Substitutions in a nanobody designed against ClpS

The target is the bacterial ATP-dependent Clp protease adapter protein ClpS: MSDRKLSTREDADVLLEEELKEPRRFRVLLHNDDYTSMDFVVAVLIDIFRKSREQAMSIMLSVHEKGIGVCGVYTAEVAETKVAMVHARARAEGFPLRCSMEEV

The starting nanobody, numbered sequentially along its chain, is: DVQLVESGGGLVQAGGSLRLSCAASGFFDDKDFLYWGRQAPGKGREWVSGIFSRTDMTYYADSVKGRFTISRDNAKNTLYLQMNNLKPEDTALYYCARARWGSPNNKYWGQGTQVTVSS

Computed backbone of the complex, before any changes:
Amino acid sequence: MSDRKLSTREDADVLLEEELKEPRRFRVLLHNDDYTSMDFVVAVLIDIFRKSREQAMSIMLSVHEKGIGVCGVYTAEVAETKVAMVHARARAEGFPLRCSMEEV
Amino acid sequence: DVQLVESGGGLVQAGGSLRLSCAASGFFDDKDFLYWGRQAPGKGREWVSGIFSRTDMTYYADSVKGRFTISRDNAKNTLYLQMNNLKPEDTALYYCARARWGSPNNKYWGQGTQVTVSS
Repeated sequence: MSDRKLSTREDADVLLEEELKEPRRFRVLLHNDDYTSMDFVVAVLIDIFRKSREQAMSIMLSVHEKGIGVCGVYTAEVAETKVAMVHARARAEGFPLRCSMEEV
Repeated sequence: DVQLVESGGGLVQAGGSLRLSCAASGFFDDKDFLYWGRQAPGKGREWVSGIFSRTDMTYYADSVKGRFTISRDNAKNTLYLQMNNLKPEDTALYYCARARWGSPNNKYWGQGTQVTVSS
């Protein structure tokens, strides 16, 4: 499919729009609340979002100071998975932590 | 209501050491994140080191890791920052803070204590 009729065209506009177009990108956000412990937020950032310890601390403090923190930018499917993982883990610990995604 | 008073700053030569103290007028509880931040002239605030009251786990910014040590004394309601091998880049106003996720920015910062590292 991909190599058959698209490889010979003037690239930007024809090469199967799927292969030349950047995937839609989404930033994943954590939201401030009154009940989730800060150490849990740091653990989520390290474990789910693969942040370094320094990055996780900076994002956690951003949520505290600004009400939201950006956890990363991903494709739709990955972002949705990350959001679901955060909610599942938070609810298992009894925390109301809210995670969302928005297109960049 | 918690008031925080920083002390221990001063002028020191590069390679020297200082120990900062942060005395609290109230009690910290298990939900508190206690930390040191700093602000150099013309720059934004940056966090330096923190400790979670619930777990006693400590965290350090990469720029100070291995040189600074955070600790606390619960009996005295005091947070410490031991700063070794100081560099001119460490020159800043150092302040301690208490943060709880879910709380808006609190006015738990003191006036700060100036650290000036001469080369």

Every structure and every verdict on binding here comes from prediction rather than experiment.

The first design makes the substitution Y35K in CDR1, where the binder's tyrosine rests against target Leu61. Predicted binding after Y35K is worse than that of the parent sequence, at this point the starting nanobody. The variant cannot be placed reliably on the target, but a charged lysine is probably a poor replacement for an aromatic ring beside a leucine.

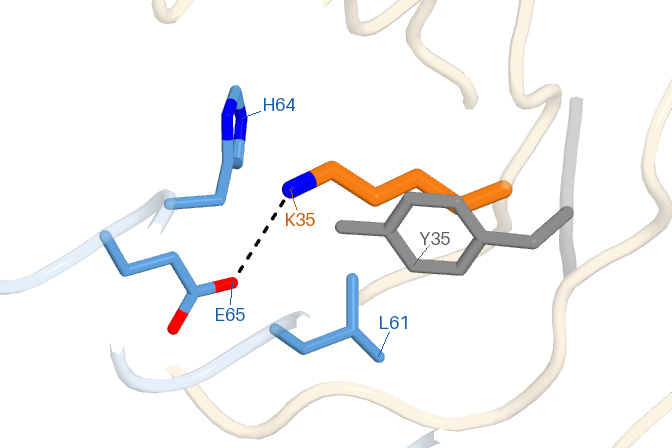
Y35K is shown with the old side chain in gray, the new one in orange, and target Leu61, His64 and Glu65 in blue. Here and below, any dashes link polar atoms that lie close in one sampled model; the text goes by what most predictions agree on, which may be fewer bonds.

R54S replaces a CDR2 arginine that forms a salt bridge with target Asp39. Relative to the parent sequence, it makes the modelled interaction neither stronger nor weaker. The serine hydrogen-bonds to the same aspartate, which may make up for the lost charge pair. The parent keeps its arginine.

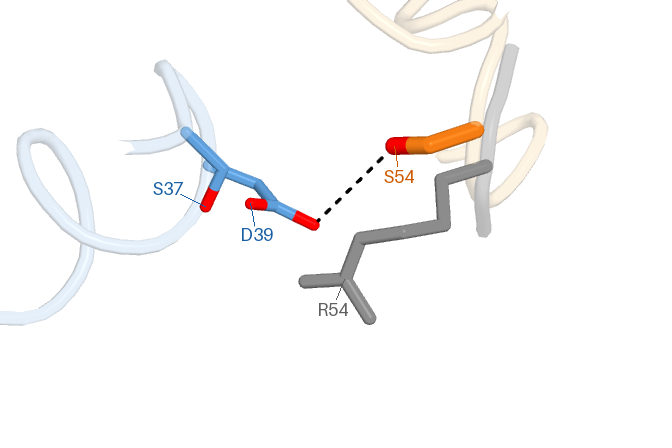
R54S is shown with target Ser37 and Asp39.

In CDR3, S103N changes a serine that has a backbone hydrogen bond with target His64. With S103N in place, the binder is predicted to match the parent sequence, which stays as it is. The asparagine only grazes target Asn32, Asp34 and His64, and binder Ala99 loses its contact with target Met38. The serine's hydrogen bond seems to contribute little.

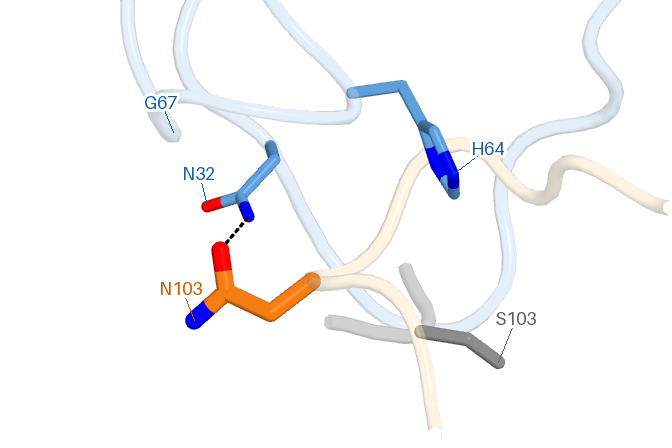
S103N appears alongside target Asn32, His64 and Gly67.

F52N removes a CDR2 phenylalanine that lies against target Met38, Asp39, Val42, Met57 and Met60. The computed consequence for complex formation is a loss. No dependable binding pose emerges, though a small polar amide would presumably cover these mostly hydrophobic side chains much less well than the ring.

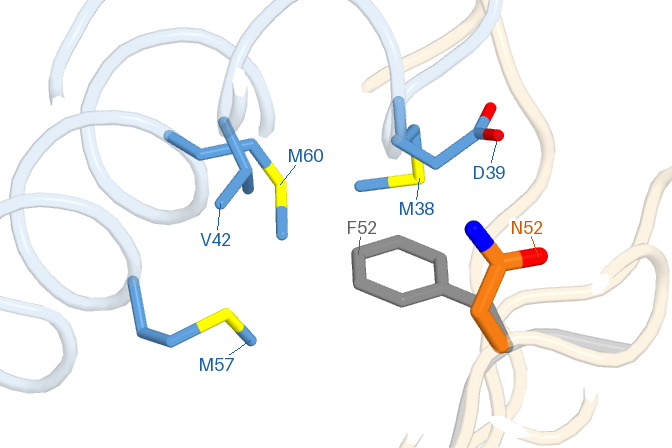
F52N is laid onto the earlier design's pose, with target Met38, Asp39, Val42, Met57 and Met60.

K107E reverses the charge of a CDR3 lysine that has no consistent contact with ClpS. Predicted binding deteriorates relative to the parent sequence, and the position of the binder becomes uncertain. Direct contacts do not explain this. One possibility is longer-range repulsion, since this face of the target is rich in acidic residues.

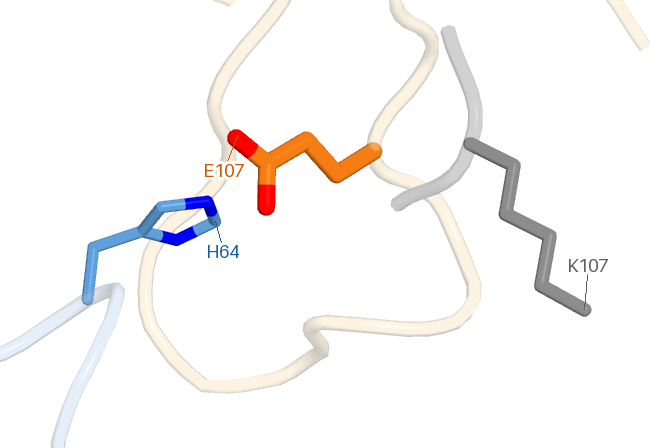
K107E is superimposed on the earlier design's pose, with target His64.

G102N adds a side chain to a CDR3 glycine whose backbone hydrogen-bonds to target Asn32 and Asp33. Modelled binding afterward is on par with that of the parent sequence, and the substitution is not kept. The bond to target Asn32 survives, while the one to Asp33 goes, as does the bond between binder Ser103 and target His64. Those lost links appear dispensable.

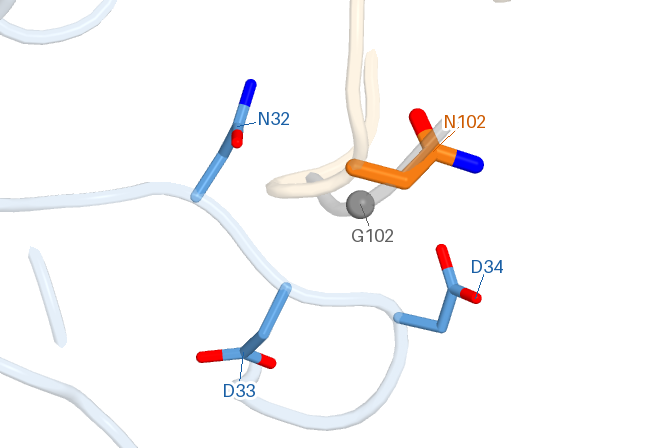
G102N is shown with target Asn32, Asp33 and Asp34.

A99L enlarges a CDR3 alanine that touches target Met38 and His64. Relative to the parent sequence, it makes the predicted interaction much stronger. The leucine sits against target Met38, and the neighboring contacts rearrange: binder Trp101 picks up target Ser37 and stops packing against Asn32 and Val41, while binder Arg100 loses its backbone bond to target His64. The likeliest reason for the gain is that leucine fills hydrophobic space beside the methionine that a methyl group cannot. A99L becomes part of the parent sequence.

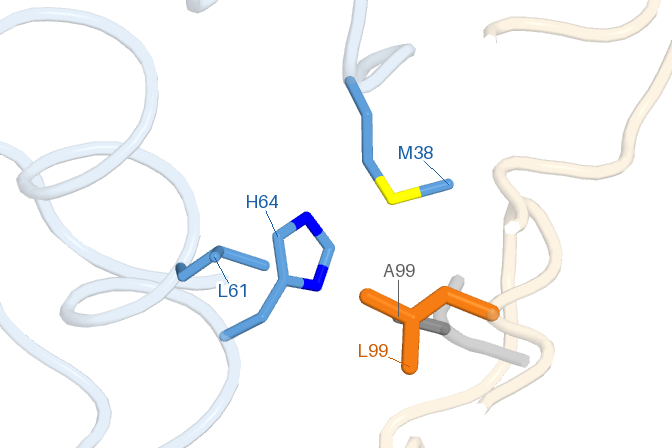
A99L appears with target Met38, Leu61 and His64.

On this background, F52L puts an aliphatic side chain in place of the ring that spans target Met38, Asp39, Val42, Met57 and Met60. With F52L, the binder is expected to underperform the parent sequence by a wide margin. Leucine reaches only target Met38 and Asp39. Taken with the asparagine result, this suggests that the position needs the size and flat face of phenylalanine as well as its hydrophobicity.

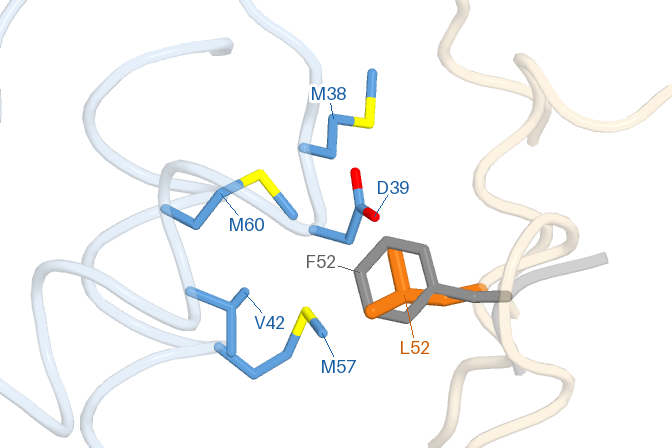
F52L is shown among target Met38, Asp39, Val42, Met57 and Met60.

R54S is now combined with A99L, again removing the salt bridge to target Asp39. It makes no appreciable difference to computed complex formation and is not carried forward. As before, serine hydrogen-bonds to the aspartate, so a neutral partner for that carboxylate appears sufficient.

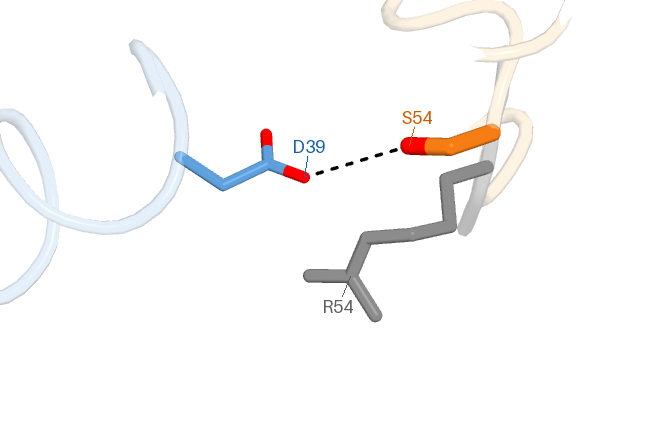
R54S is shown beside target Asp39.

F33I alters the CDR1 phenylalanine that covers target Met38, Met57, Met60 and Leu61. For this design, predicted binding deteriorates sharply. Isoleucine retains only target Met38, and the nanobody shifts. Binder Tyr35 meets target Glu65, while the binder's framework Trp47 trades its contacts with target Glu54, Met57 and Ser58 for Ser62 and Glu65. A shorter, branched side chain probably cannot span the patch well enough to hold the original orientation.

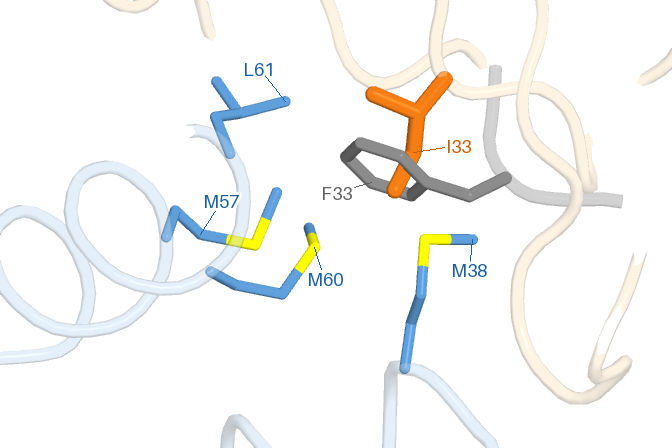
F33I appears with target Met38, Met57, Met60 and Leu61.

R54Q puts a neutral amide in place of the arginine paired with target Asp39. Modelled binding after R54Q is worse than that of the parent sequence. Glutamine finds no lasting partner on the target. Since arginine and serine both engage the aspartate, what seems to matter is keeping a polar bond to it, with or without a charge.

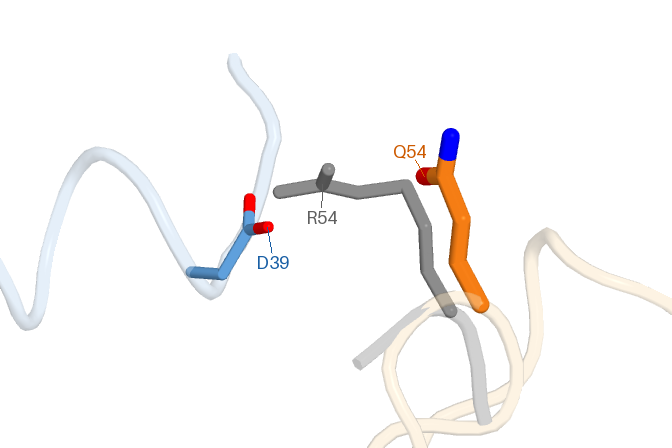
R54Q is shown with target Asp39.

T55P changes a CDR2 threonine that only brushes target Asp39. It leaves the predicted interaction neither stronger nor weaker than in the parent sequence, and is not adopted. The proline has no regular target contact, yet the pose moves. Binder Trp47 gives up its contacts with target Glu54, Met57 and Ser58, while binder Tyr35 reaches target Glu65. Target Glu54 now packs against binder Tyr59 and forms a salt bridge with binder Lys65, so gains and losses may roughly cancel.

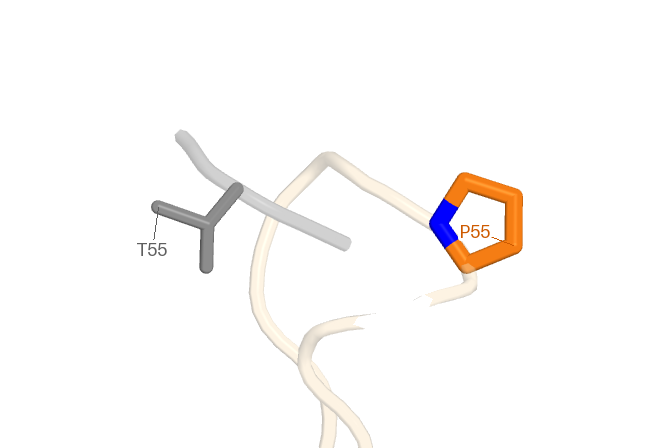
T55P is shown with the old binder laid onto the new pose and no target residue near enough to draw.

F33D introduces a carboxylate where the binder's ring lies across target Met38, Met57, Met60 and Leu61. With F33D in place, the binder falls far short of the parent sequence in the prediction. Aspartate, like isoleucine, touches only target Met38. Lost coverage is the likely common cause, perhaps compounded here by placing a charge against a nonpolar surface.

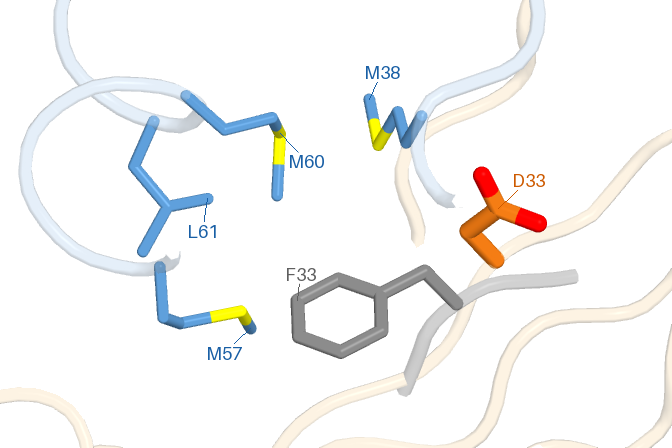
F33D is shown among target Met38, Met57, Met60 and Leu61.

G102H replaces the CDR3 glycine, which in the current parent sequence shares a main-chain hydrogen bond with target Asp34. Computed complex formation shows essentially no difference, and the glycine stays. Histidine keeps that bond, adds another to the backbone of the same aspartate, and leans on the target's Tyr35. The added contacts bring no evident benefit, and as with asparagine, the position looks permissive.

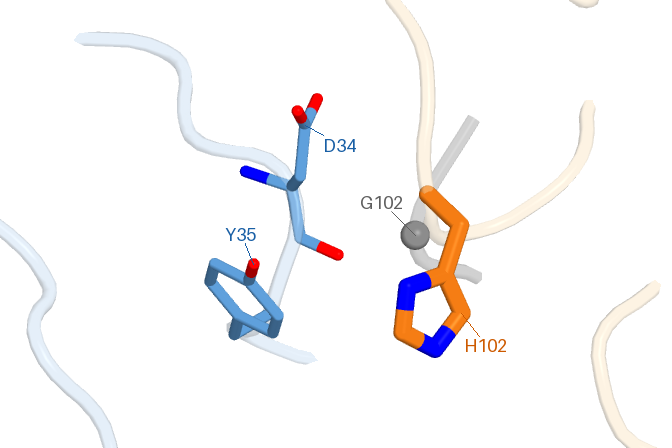
G102H appears beside target Asp34 and Tyr35.

W101L shrinks the CDR3 tryptophan that lies along target Thr36, Ser37 and Met38. Relative to the parent sequence, predicted binding improves. Leucine keeps target Thr36 and Met38 and exchanges Ser37 for Asp34. A compact hydrophobic side chain may fit better than a bulky indole where the target's loop runs into a helix, although the contacts alone do not settle it. W101L joins A99L in the parent sequence.

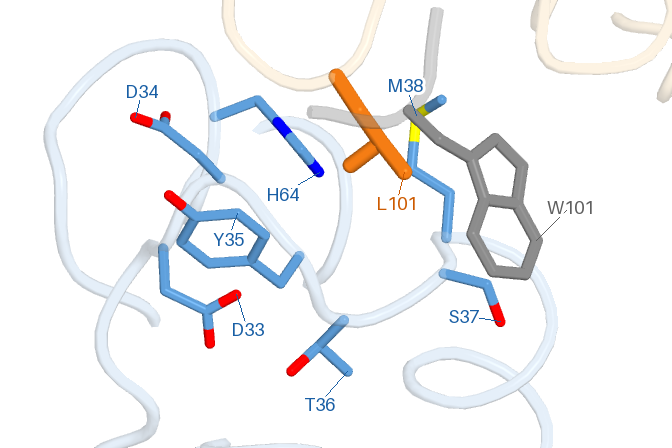
W101L is shown with the target stretch from Asp33 to Met38, along with target His64.

K107D substitutes an acid for the CDR3 lysine, which now lightly touches target Glu65. Binding after K107D is computed to be worse than that of the parent sequence. The aspartate packs against and hydrogen-bonds to target His64, binder Gly102 gains backbone bonds to target Asn32 and His64, and binder Pro104 meets target Glu65. However, binder Leu99 and Leu101 both leave target Met38, and Leu101 also leaves target Thr36. The new contacts seem a poor trade for that packing, and repulsion from the acidic target could contribute both here and in K107E.

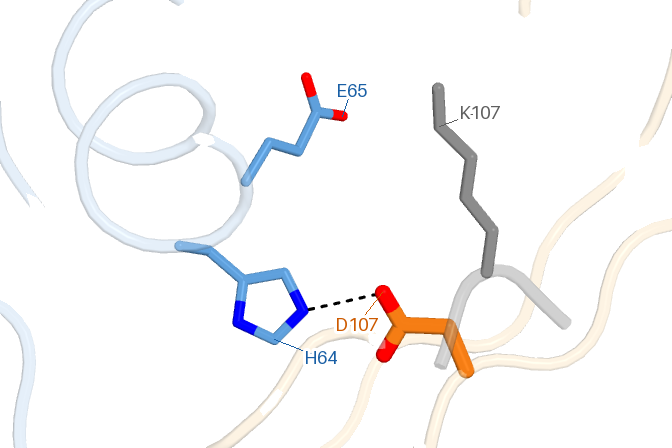
K107D appears with target His64 and Glu65.

F52L is tried with both CDR3 leucines present, again taking the ring away from target Met38, Asp39, Val42, Met57 and Met60. Relative to the parent sequence, it makes the modelled interaction much weaker. This time the new leucine has no stable hold on the target, and the nanobody moves. Binder Phe33 loses target Met60, binder Trp47 slides from target Glu54 and Met57 onto Ser58, and binder Tyr35 engages target His64 and Glu65. The CDR3 substitutions apparently cannot compensate for the missing ring.

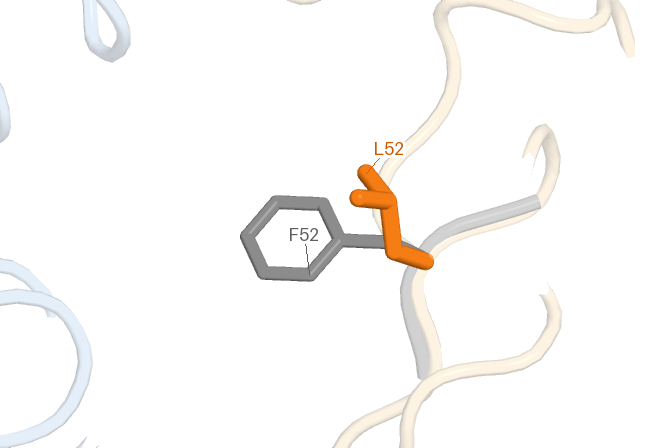
F52L is shown with the old binder superimposed on the new pose and no target residue within drawing range.

T55V swaps a hydroxyl for a methyl on the binder threonine at the edge of target Asp39. With T55V in place, the binder is predicted to underperform the parent sequence badly. Valine makes no persistent contact, and the pose changes: binder Phe33 leaves target Met60, binder Trp47 moves from target Glu54 and Met57 to Ser58, and binder Tyr35 and Arg45 reach target Glu65, the latter through a salt bridge. The threonine's slight contact does not explain so large an effect. Proline also lacks the hydroxyl and is tolerated in the earlier parent, so loop conformation or sequence background may be responsible.

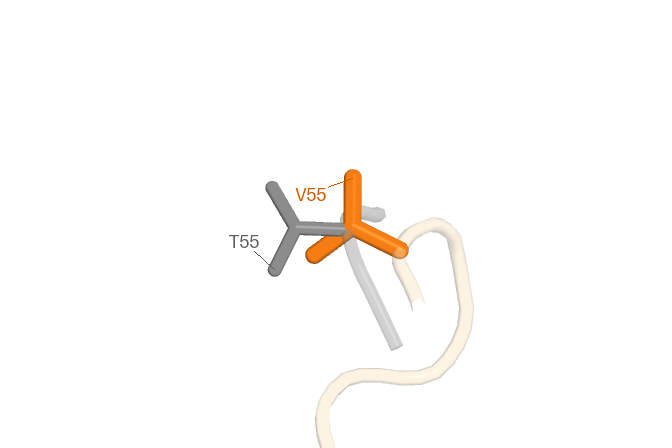
T55V is shown with the old binder laid onto the new pose, the target residues being too distant to draw.

Y59D replaces a CDR2 tyrosine that rests on target Val42, Arg53 and Met57. The predicted consequence for complex formation is a large loss, with no trustworthy pose to inspect. Aspartate could in principle pair with the arginine, but it probably cannot replace the ring's broad contact with the valine and methionine, and nearby target Glu54 may repel it.

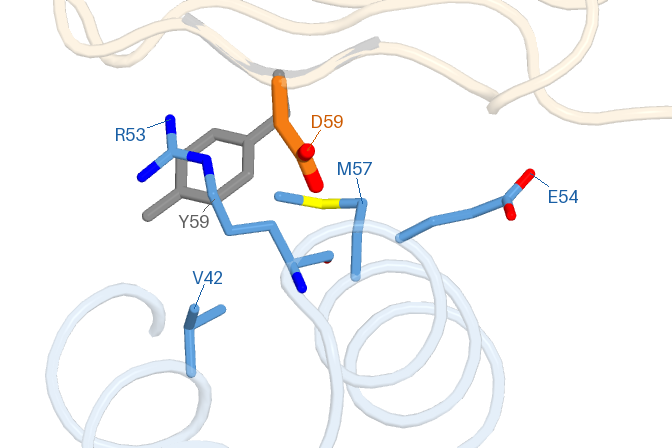
Y59D is laid onto the earlier design's pose, with target Val42, Arg53, Glu54 and Met57.

The best design overall is A99L/W101L. It is predicted to bind far better than the starting nanobody, with moderate confidence in the modelled interface. Its sequence is: DVQLVESGGGLVQAGGSLRLSCAASGFFDDKDFLYWGRQAPGKGREWVSGIFSRTDMTYYADSVKGRFTISRDNAKNTLYLQMNNLKPEDTALYYCARLRLGSPNNKYWGQGTQVTVSS

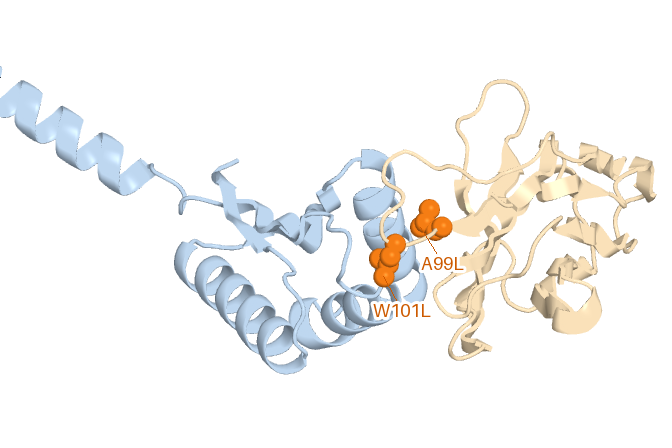
The whole final complex has the target in pale blue, the binder in pale orange and the A99L/W101L side chains as orange spheres.

Against ClpS, the predictions favor a binder that covers the hydrophobic helical surface formed by target Met38, Val42, Met57, Met60 and Leu61. Binder Phe33, Phe52 and Tyr59 carry much of that coverage and are best kept aromatic, while framework Trp47 also contributes but is untested. Binder Tyr35 is preferred over lysine. In CDR3, the predictions favor medium-sized aliphatic side chains around target Met38, with leucine preferred to the smaller alanine at binder position 99 and to the larger tryptophan at 101. Binder position 54 does best with a side chain that bonds to target Asp39, as arginine and serine do, whereas the polar substitutions tried at 102 and 103 make little difference.

The changes to avoid, on these predictions, are smaller or charged replacements for the binder's interface aromatics, an acid at position 107, glutamine at 54 and valine at 55. Extra hydrogen bonds at the rim are not expected to help when they come at the cost of packing against the target's methionines.